User: Which surface of nucleoside-diphosphate kinase does this 75-residue minibinder cover?

Target: MAIEQLLILIKPDGVKKSLTGNILTKLSEARMVIIGAKAVKVSKELAEQHYYHLKDKPFFGELVDYIQGKVYGEPWDRVLAFVYQGEDAIARMRKIAGATNPEEADPISIRGAYGRITTKGVYENVVHCSSDPKEAEREIKLWFKPEEIVNKIYPTKEVTVTNKKEVVWA

Starting binder: GSSEHLSEAFKRLIFEAMQRAYGAGSKKAKAKALIDYAKANGADSVEVKGNKLTVRYKNEEYIDDDLMETLAFMQ

In silico complex, binder last:
């Protein structure tokens, strides 16, 4: 029984349907700890790296467009990203998320309660949930910088960065 | 393999069929969901043997040699 962390994304369909509060309430049933949270306007590069295992599949472009929220456009073209941590977190949070196909998900799960299949066959399954510890580490490092996570969960190193422009409040 | 040469219609058919599969519970249920959807939506043949998927659509063919891994990454 290991302390684990995983990535949870509230996908653009979950954001568009105003389900963020309902989803977070269901996730709290696992009694895990949020150690990172942010809203992300997903770049094409981030989306492509998220799905990199599928880069050669015929539907890669559709997945990349979907997670960017291009189907919905502004203001729904964003994702809420979370890092959860706790004992057995991956298996427990995946159970709460439910089966990927909303029609087959347990009715009390997130996907069973809030997901649907569109008339075009696209799953609006509202959440992404890391599948195993190796993918969790890859995904967390992709979506979050170390300073955006309140616990130390993976090794870090310091690097010196010069000549960096930053955007600050005016 | 590479799939950029496939028609947009076939790419969409494959996508929709794969989405039907990755939500199903058992490996057997995933194969059934994929096959049923693809046949109902214009595939000329659909075959899942072990972990290998073959779909034919008009004069086009798609093969996935590691179906379960593909489905795992689509979530």
């Amino acid at each position: 029984m290991a302390i684990e962390q995983l990535l949870i994304l509230i996908k653009p369909d979950g954001v568009k349907k105003s389900l963020t509060g309902n989803i977070l309430t269901k996730l709290s049933e696992a009694r895990m700890v949020i150690i990172g949270a942010k809203a992300v306007k997903v770049s094409k590069e981030l989306a492509e790296q998220h799905y990199y295992h599928l880069k050669d599949k015929p539907f890669f472009g559709e997945l990349v467009d979907y997670i960017q929220g291009k189907v919905y456009g502004e203001p729904w073209d964003r994702v809420l990203a979370f890092v959860y941590q706790g004992e057995d977190a991956i298996a427990r949070m995946r159970k709460i998320a439910g089966a990927t196909n909303p029609e087959e998900a347990d009715p009390i799960s997130i996907r069973g309660a809030y997901g649907r299949i569109t008339t075009k066959g696209v799953y609006e399954n509202v959440v992404h949930c890391s599948s195993d510890p190796k993918e969790a580490e890859r995904e967390i490092k992709l979506w979050f910088k170390p300073e955006e996570i309140v616990n130390k969960i993976y090794p870090t190193k310091e690097v010196t960065v010069t000549n960096k422009k930053e955007v600050v409040w005016a | 393999g590479s799939s950029e040469h496939l028609s947009e219609a076939f790419k969409r058919l494959i996508f929709e069929a794969m989405q039907r599969a990755y939500g199903a519970g058992s490996k057997k249920a995933k194969a059934k969901a994929l096959i049923d959807y693809a046949k109902a939506n214009g595939a000329d043949s659909v075959e899942v043997k072990g972990n290998k998927l073959t779909v034919r659509y008009k004069n086009e063919e798609y093969i996935d040699d590691d179906l379960m891994e593909t489905l795992a990454f689509m979530q």

Expert: It covers a largely hydrophobic patch around target Leu54, Pro58, Phe59 and Leu63, reaching across to target Tyr123 and His128. The binder's first helix supplies many of the contacts, with more from its third helix and tail. All structures and binding effects here are computed, not measured.

User: Does the binder variant Glu16→Met + Tyr37→Glu + Phe73→Tyr bind less well than the starting design?

Expert: No, it is predicted to bind better and becomes the working design. Binder Met16 rests against target Gly121, whereas the glutamate lay against target Lys120. Binder Tyr73 keeps the old ring's contacts with target His53, Leu54 and Glu135, and position 37 makes no lasting contact either way. No single replacement can take the credit.

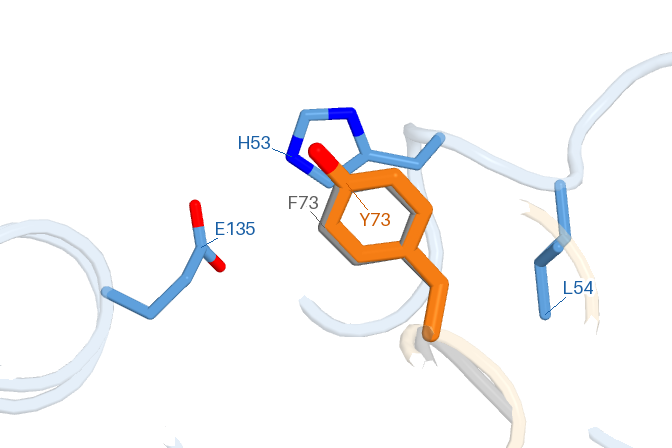
Phe73→Tyr is shown with the old side chain gray, the new one orange, and target His53, Leu54 and Glu135 blue. Only one of the repeated predictions is pictured each time, with dashes for its possible hydrogen bonds; only those that persist from model to model count as bonds in the text.

User: Does Gln19→Met + Asp64→Asn + Thr70→Glu favour binding or disfavour it?

Expert: It disfavours predicted binding, so the working design stays. Binder Met19 adds a contact with target Tyr66, but Asn64 gives up the salt bridge to target Lys57, and binder Ile14 leaves target Phe59. Binder Glu70 forms its own bridge to that lysine, apparently without making up the loss.

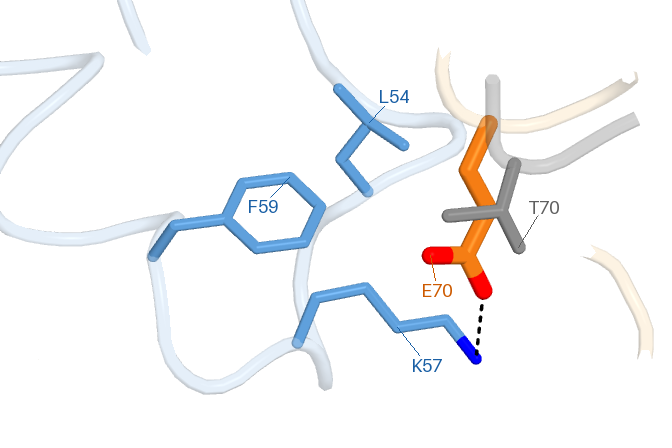
Thr70→Glu is shown with target Leu54, Lys57 and Phe59.

User: Does Met18→Trp + Gln19→Ile + Tyr73→Gln compromise recognition of the target?

Expert: Yes, severely in the prediction, and the set is dropped. No reliable bound arrangement emerges. Tryptophan may crowd target Phe59, where binder Met18 sat, and glutamine may be a poor substitute for a ring against target His53 and Leu54.

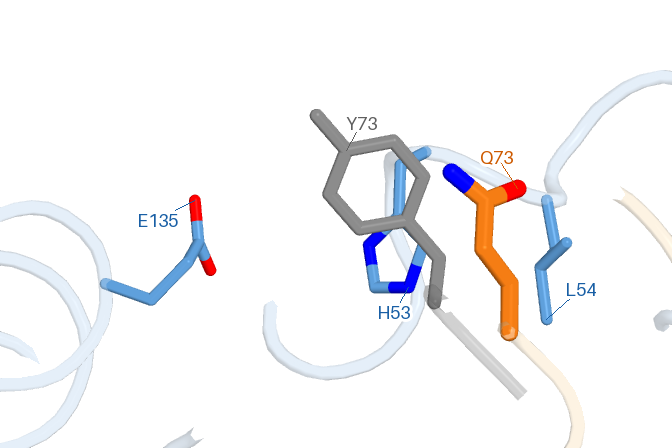
Tyr73→Gln is shown with target His53, Leu54 and Glu135.

User: If Arg12→Ile + Ile14→Leu + Arg20→Ser + Tyr73→Leu went in, would the complex be more or less stable?

Expert: Far less stable, by prediction, so none is kept. The binder cannot be placed with confidence, leaving the cause open. The set removes both binder Arg12's charge, which paired with target Glu62, and the ring at binder position 73.

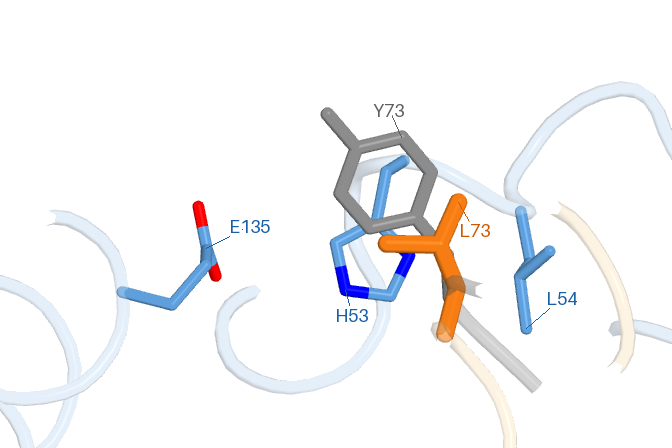
Tyr73→Leu is shown with target His53, Leu54 and Glu135.

User: Does the Gln19→Ile + Gly25→Tyr + Gln75→Asn variant bind less well than the working design?

Expert: No, it is expected to bind about as well, and is not adopted. Binder Ile19 still touches target Tyr123. Binder Tyr25 gains a hydrogen bond to target Arg116, and binder Asn75 gains bonds to partners including target Arg111. Bonds to target Arg94 and Tyr123 disappear, perhaps offsetting the gains.

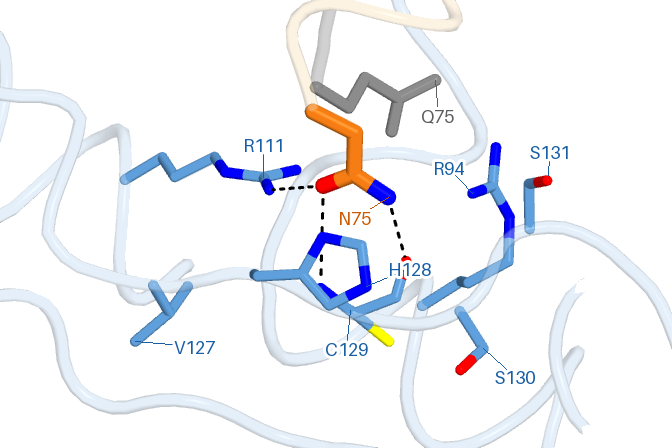
Gln75→Asn is shown with target Arg94, Arg111, His128 and Cys129.

User: Is binding favoured or disfavoured by Phe15→Leu + Met16→Glu + Gly23→Ala + Ala24→Met?

Expert: Disfavoured, as modelled, and the working design stands. Binder Leu15 touches target Tyr123 but no longer reaches target Leu63, while binder Glu16 loses methionine's contact with target Gly121. Those losses may outweigh additions such as binder Met24 against target Pro102.

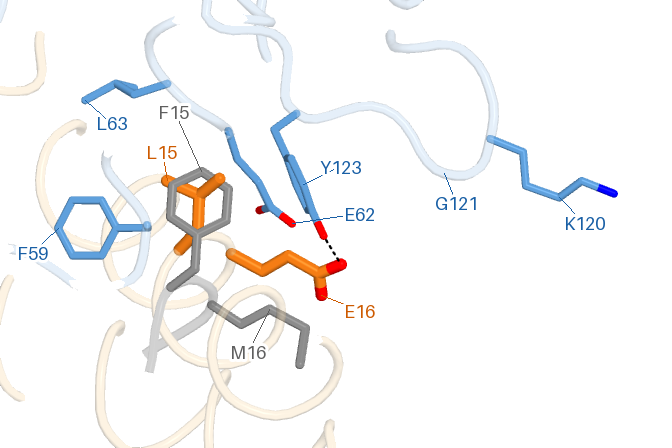
Phe15→Leu + Met16→Glu is shown with target Phe59, Glu62, Leu63, Gly121 and Tyr123.

User: Does recognition suffer with Leu6→Ile + Asp64→Gly + Gln75→His?

Expert: Yes, predicted recognition suffers, so these are left out. Binder His75 stays beside target His128 but loses the hydrogen bond to target Arg94. Glycine removes position 64's salt bridge to target Lys57, though binder Asp66 picks one up. As in the second round, a substitute bridge may not be equivalent, and glycine could also loosen the binder's strand.

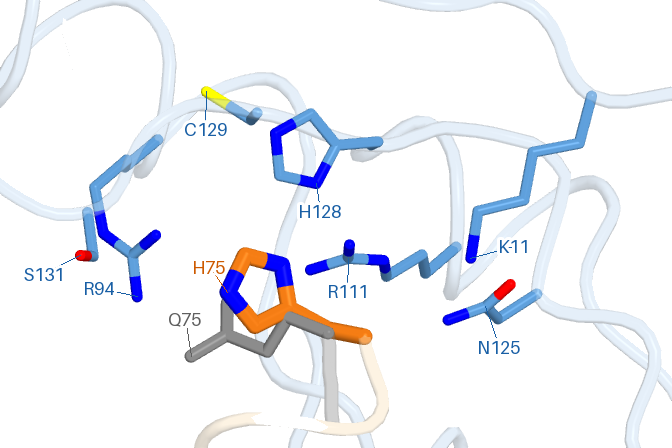
Gln75→His is shown with target Lys11, Arg94 and His128.

User: Would His5→Tyr + Gln19→Ala + Gly23→Asn + Asn59→Arg make the complex more or less stable?

Expert: About equally stable in the prediction, so nothing carries forward. Binder positions 5 and 59 stay off the interface, and even alanine at 19 touches target Tyr123. Binder Asn23 gains a hydrogen bond to that tyrosine as binder Arg20's backbone loses one, possibly an even trade.

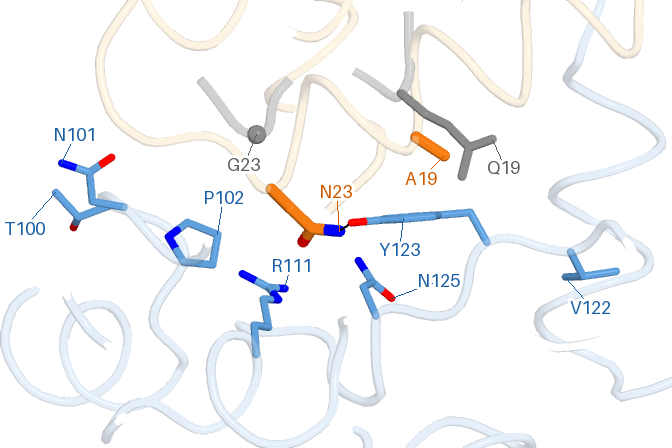
Gly23→Asn + Gln19→Ala is shown with target Thr100, Asn101 and Tyr123.

User: Does the variant with Gln19→Met + Tyr22→Leu + Gly23→Met bind less well?

Expert: No, its computed binding is better, and it becomes the working design. The binder shifts, with its Met19 spanning target Tyr66 and Tyr123 and its Met23 reaching target Gly115 and Asn125, where glycine had no side chain to offer. Binder Leu22 gives up the ring's contacts with target Thr100 and Tyr123, while binder Glu37 now hydrogen-bonds to that tyrosine. Long, flexible nonpolar side chains seem to suit this region, although Met19 also appeared in a losing set.

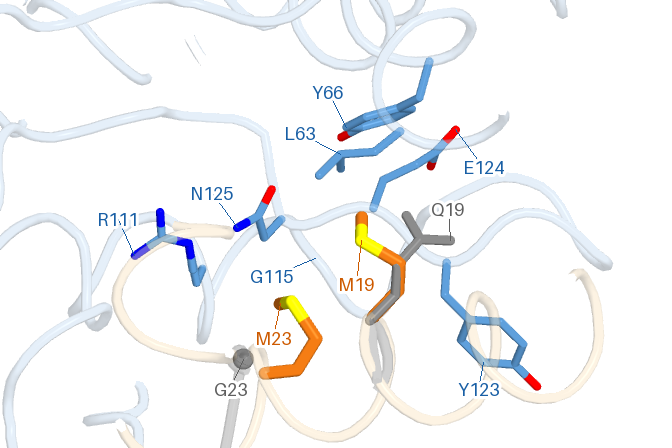
Gly23→Met + Gln19→Met is shown with target Tyr66, Gly115, Tyr123 and Asn125, the old binder laid onto the new pose.

User: Does Lys11→Tyr + Gly25→Leu + Met74→Ile + Gln75→Ile help binding or hinder it?

Expert: It greatly hinders predicted binding and is discarded. With no dependable placement, only the old contacts offer clues. Branched isoleucine may not fit where binder Met74 lay among target Leu54, Phe59 and Leu63, and at 75 it cannot reproduce glutamine's side-chain hydrogen bond to target Arg94.

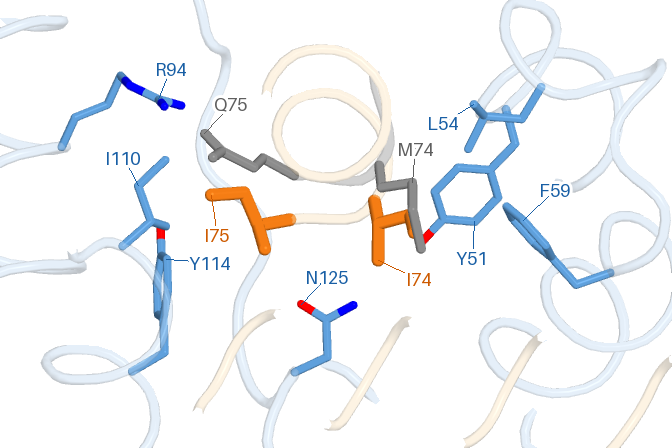
Gln75→Ile + Met74→Ile is shown with target Tyr51, Leu54, Phe59 and Arg94.

User: Is recognition compromised by Met23→Tyr + Gly25→Asn + Glu37→Tyr + Tyr62→Asp?

Expert: Yes, badly, according to the prediction, and the working design stays. The bound geometry is uncertain. The set alters binder side chains that met target Gly115, Tyr123 and Pro58, so several parts of the interface may be disturbed together.

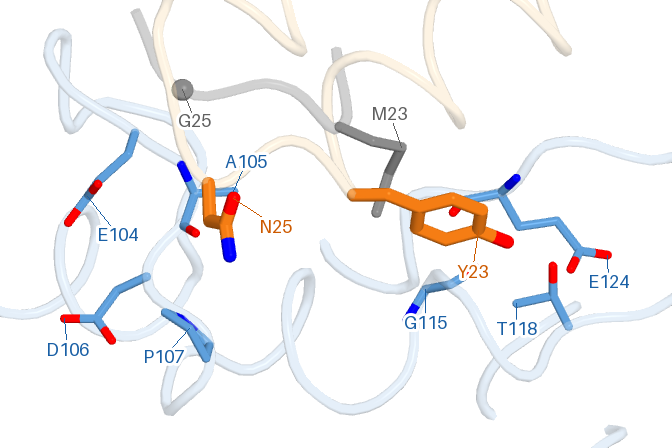
Met23→Tyr + Gly25→Asn is shown with target Glu104, Ala105 and Gly115, the variant laid onto the earlier pose.

User: With Lys11→Trp + Phe15→His + Tyr73→Glu, would the complex be more or less stable?

Expert: Much less stable, as computed, so the set is rejected. No trustworthy arrangement appears. Histidine may be too polar for binder Phe15's place against target Phe59 and Leu63, and binder Glu73 could repel target Glu135.

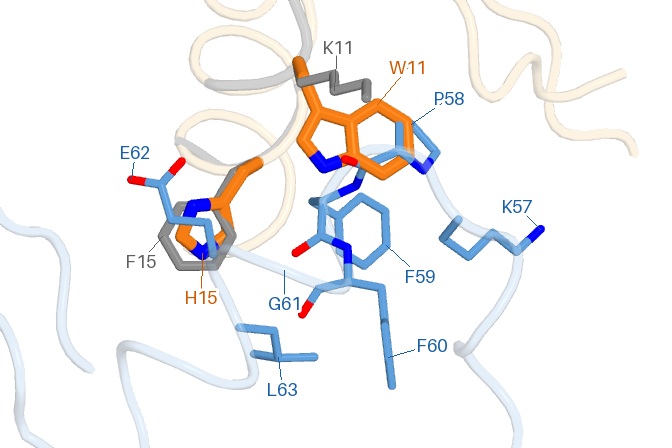
Phe15→His + Lys11→Trp is shown with target Pro58, Phe59, Glu62 and Leu63, the variant laid onto the earlier pose.

User: Does the Ser3→Tyr + Phe15→Thr + Met18→Val variant bind less well than the working design?

Expert: Yes, far less well in the prediction, and it is set aside. Binder Tyr3 trades a hydrogen bond to target Asp56's backbone for packing. Binder Thr15 and Val18 still touch target Phe59, but the binder shifts, its position 15 loses target Leu63, and its Met19 leaves target Tyr66. The shorter, beta-branched side chains may fill the patch poorly and weaken the helix.

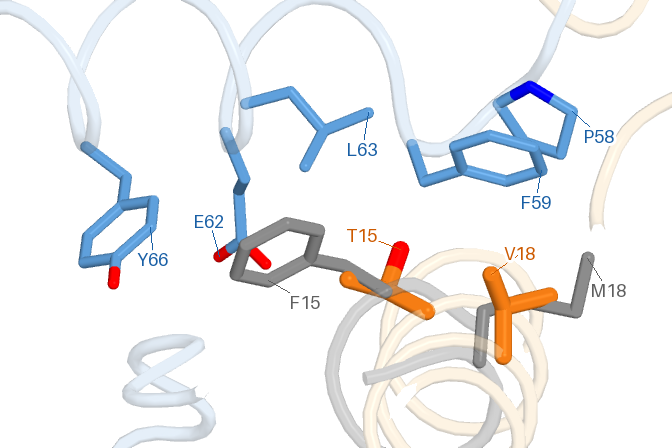
Phe15→Thr + Met18→Val is shown with target Phe59, Glu62, Leu63 and Tyr66.

User: Does Ser3→Ala + Arg12→Tyr + Ile14→Arg + Met19→Lys favour or disfavour binding?

Expert: It strongly disfavours modelled binding and is not kept. The new contacts cannot be read reliably. Plausible costs are the loss of binder Arg12's bridge to target Glu62 and the arrival of charges where nonpolar side chains met target Pro58, Phe59, Tyr66 and Tyr123.

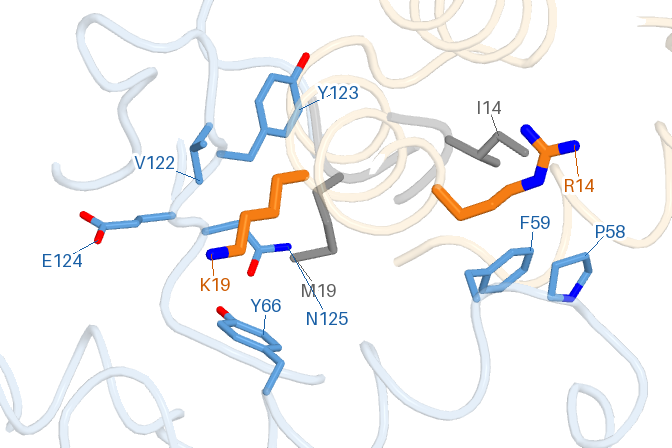
Ile14→Arg + Met19→Lys is shown with target Pro58, Phe59, Tyr66 and Tyr123.

User: Does Ala9→Pro + Met23→Leu + Ala24→Met + Glu37→Gln compromise recognition?

Expert: No, predicted recognition is about the same, and the working design is unchanged. Binder Leu23 keeps target Gly115 and Asn125 and adds Arg116 and Ile117, while a backbone bond to target Pro102 goes. Binder Pro9 and Met24 make no lasting contact. Binder Gln37 preserves the hydrogen bond to target Tyr123, suggesting that a charge is unnecessary there.

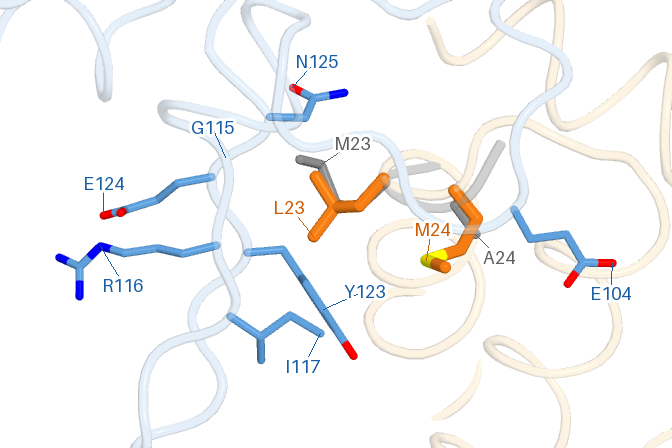
Met23→Leu + Ala24→Met is shown with target Gly115, Arg116, Ile117 and Asn125.

User: Would the complex gain or lose stability with Phe15→Ile + Met19→Lys + Glu37→Pro + Tyr62→Trp?

Expert: It is predicted to lose a great deal, so none is retained. The binder shifts: its position 15 loses target Leu63, 19 loses target Tyr66, and 37 loses target Tyr123. Proline may also distort the second helix. Binder Trp62's added contact with target Phe59 apparently cannot compensate.

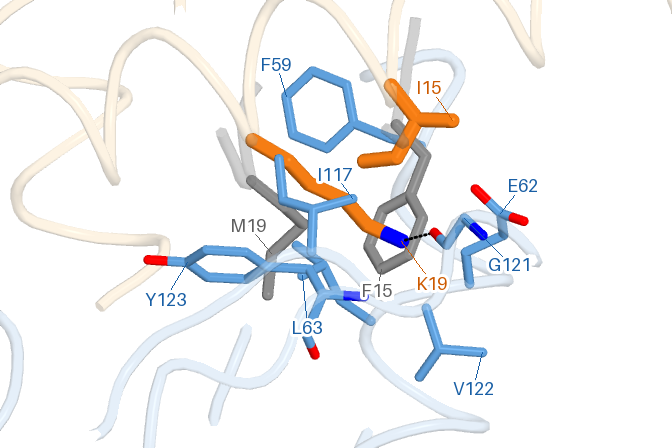
Met19→Lys + Phe15→Ile is shown with target Phe59, Leu63, Gly121 and Tyr123.

User: Does the Lys11→Tyr + Ala24→Glu + Glu69→Lys + Ala72→Asp variant bind less well?

Expert: No, it is predicted to bind better and becomes the working design. Binder Tyr11 extends lysine's contact with target Pro58 to Phe59 and Glu62. Where alanine had no steady partner, binder Asp72 forms a salt bridge with target Arg94 and a backbone hydrogen bond to target Ser131. Binder Glu24 only grazes the target and Lys69 stays clear, so positions 11 and 72 are the likelier contributors. Tyr11 also appeared in the tenth round, suggesting that its companions caused that loss.

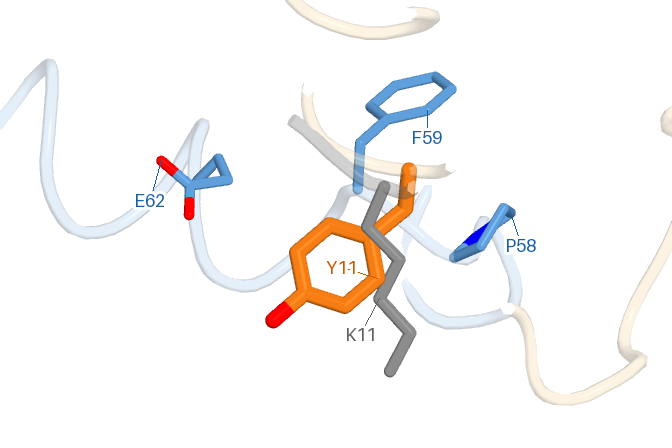
Lys11→Tyr is shown with target Pro58, Phe59 and Glu62.

User: Which design is best overall?

Expert: This working design, which combines the first, ninth and seventeenth rounds, has a confidently modelled interface and is predicted to bind far better than the start.

Its sequence is: GSSEHLSEAFYRLIFMAMMRALMEGSKKAKAKALIDEAKANGADSVEVKGNKLTVRYKNEEYIDDDLMKTLDYMQ

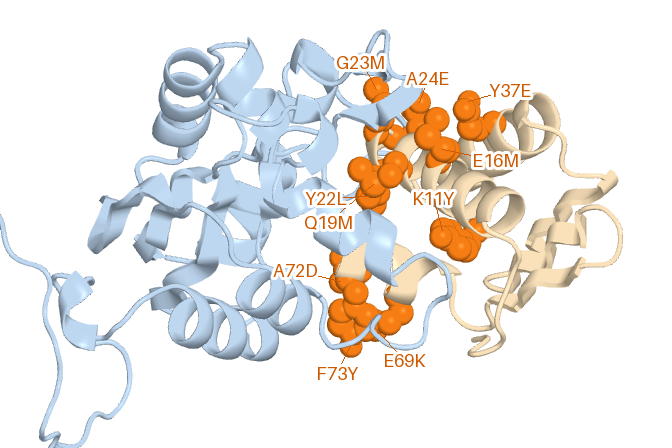
The whole complex is shown with the target pale blue, the binder pale orange and side chains that differ from the start as orange spheres.

User: What does this target want from a binder?

Expert: The predictions favour nonpolar cover over target Leu54, Pro58, Phe59 and Leu63, from rings at binder positions 11, 15 and 73 alongside binder Ile14, Met18 and Met74. Around target Tyr123 and Gly115, they favour methionines at binder 16 and 19, methionine or leucine at 23, and a hydrogen-bonding glutamate or glutamine at 37. Opposite charges complete the interface, with binder Arg12, Asp64 and Asp72 facing target Glu62, Lys57 and Arg94 respectively, and an amide side chain suits binder position 75.

The predictions argue against smaller or polar residues at binder 15, losing the ring at 73 or the acid at 64, and positive charges at 14 or 19. Because every round combines replacements, each preference is an inference.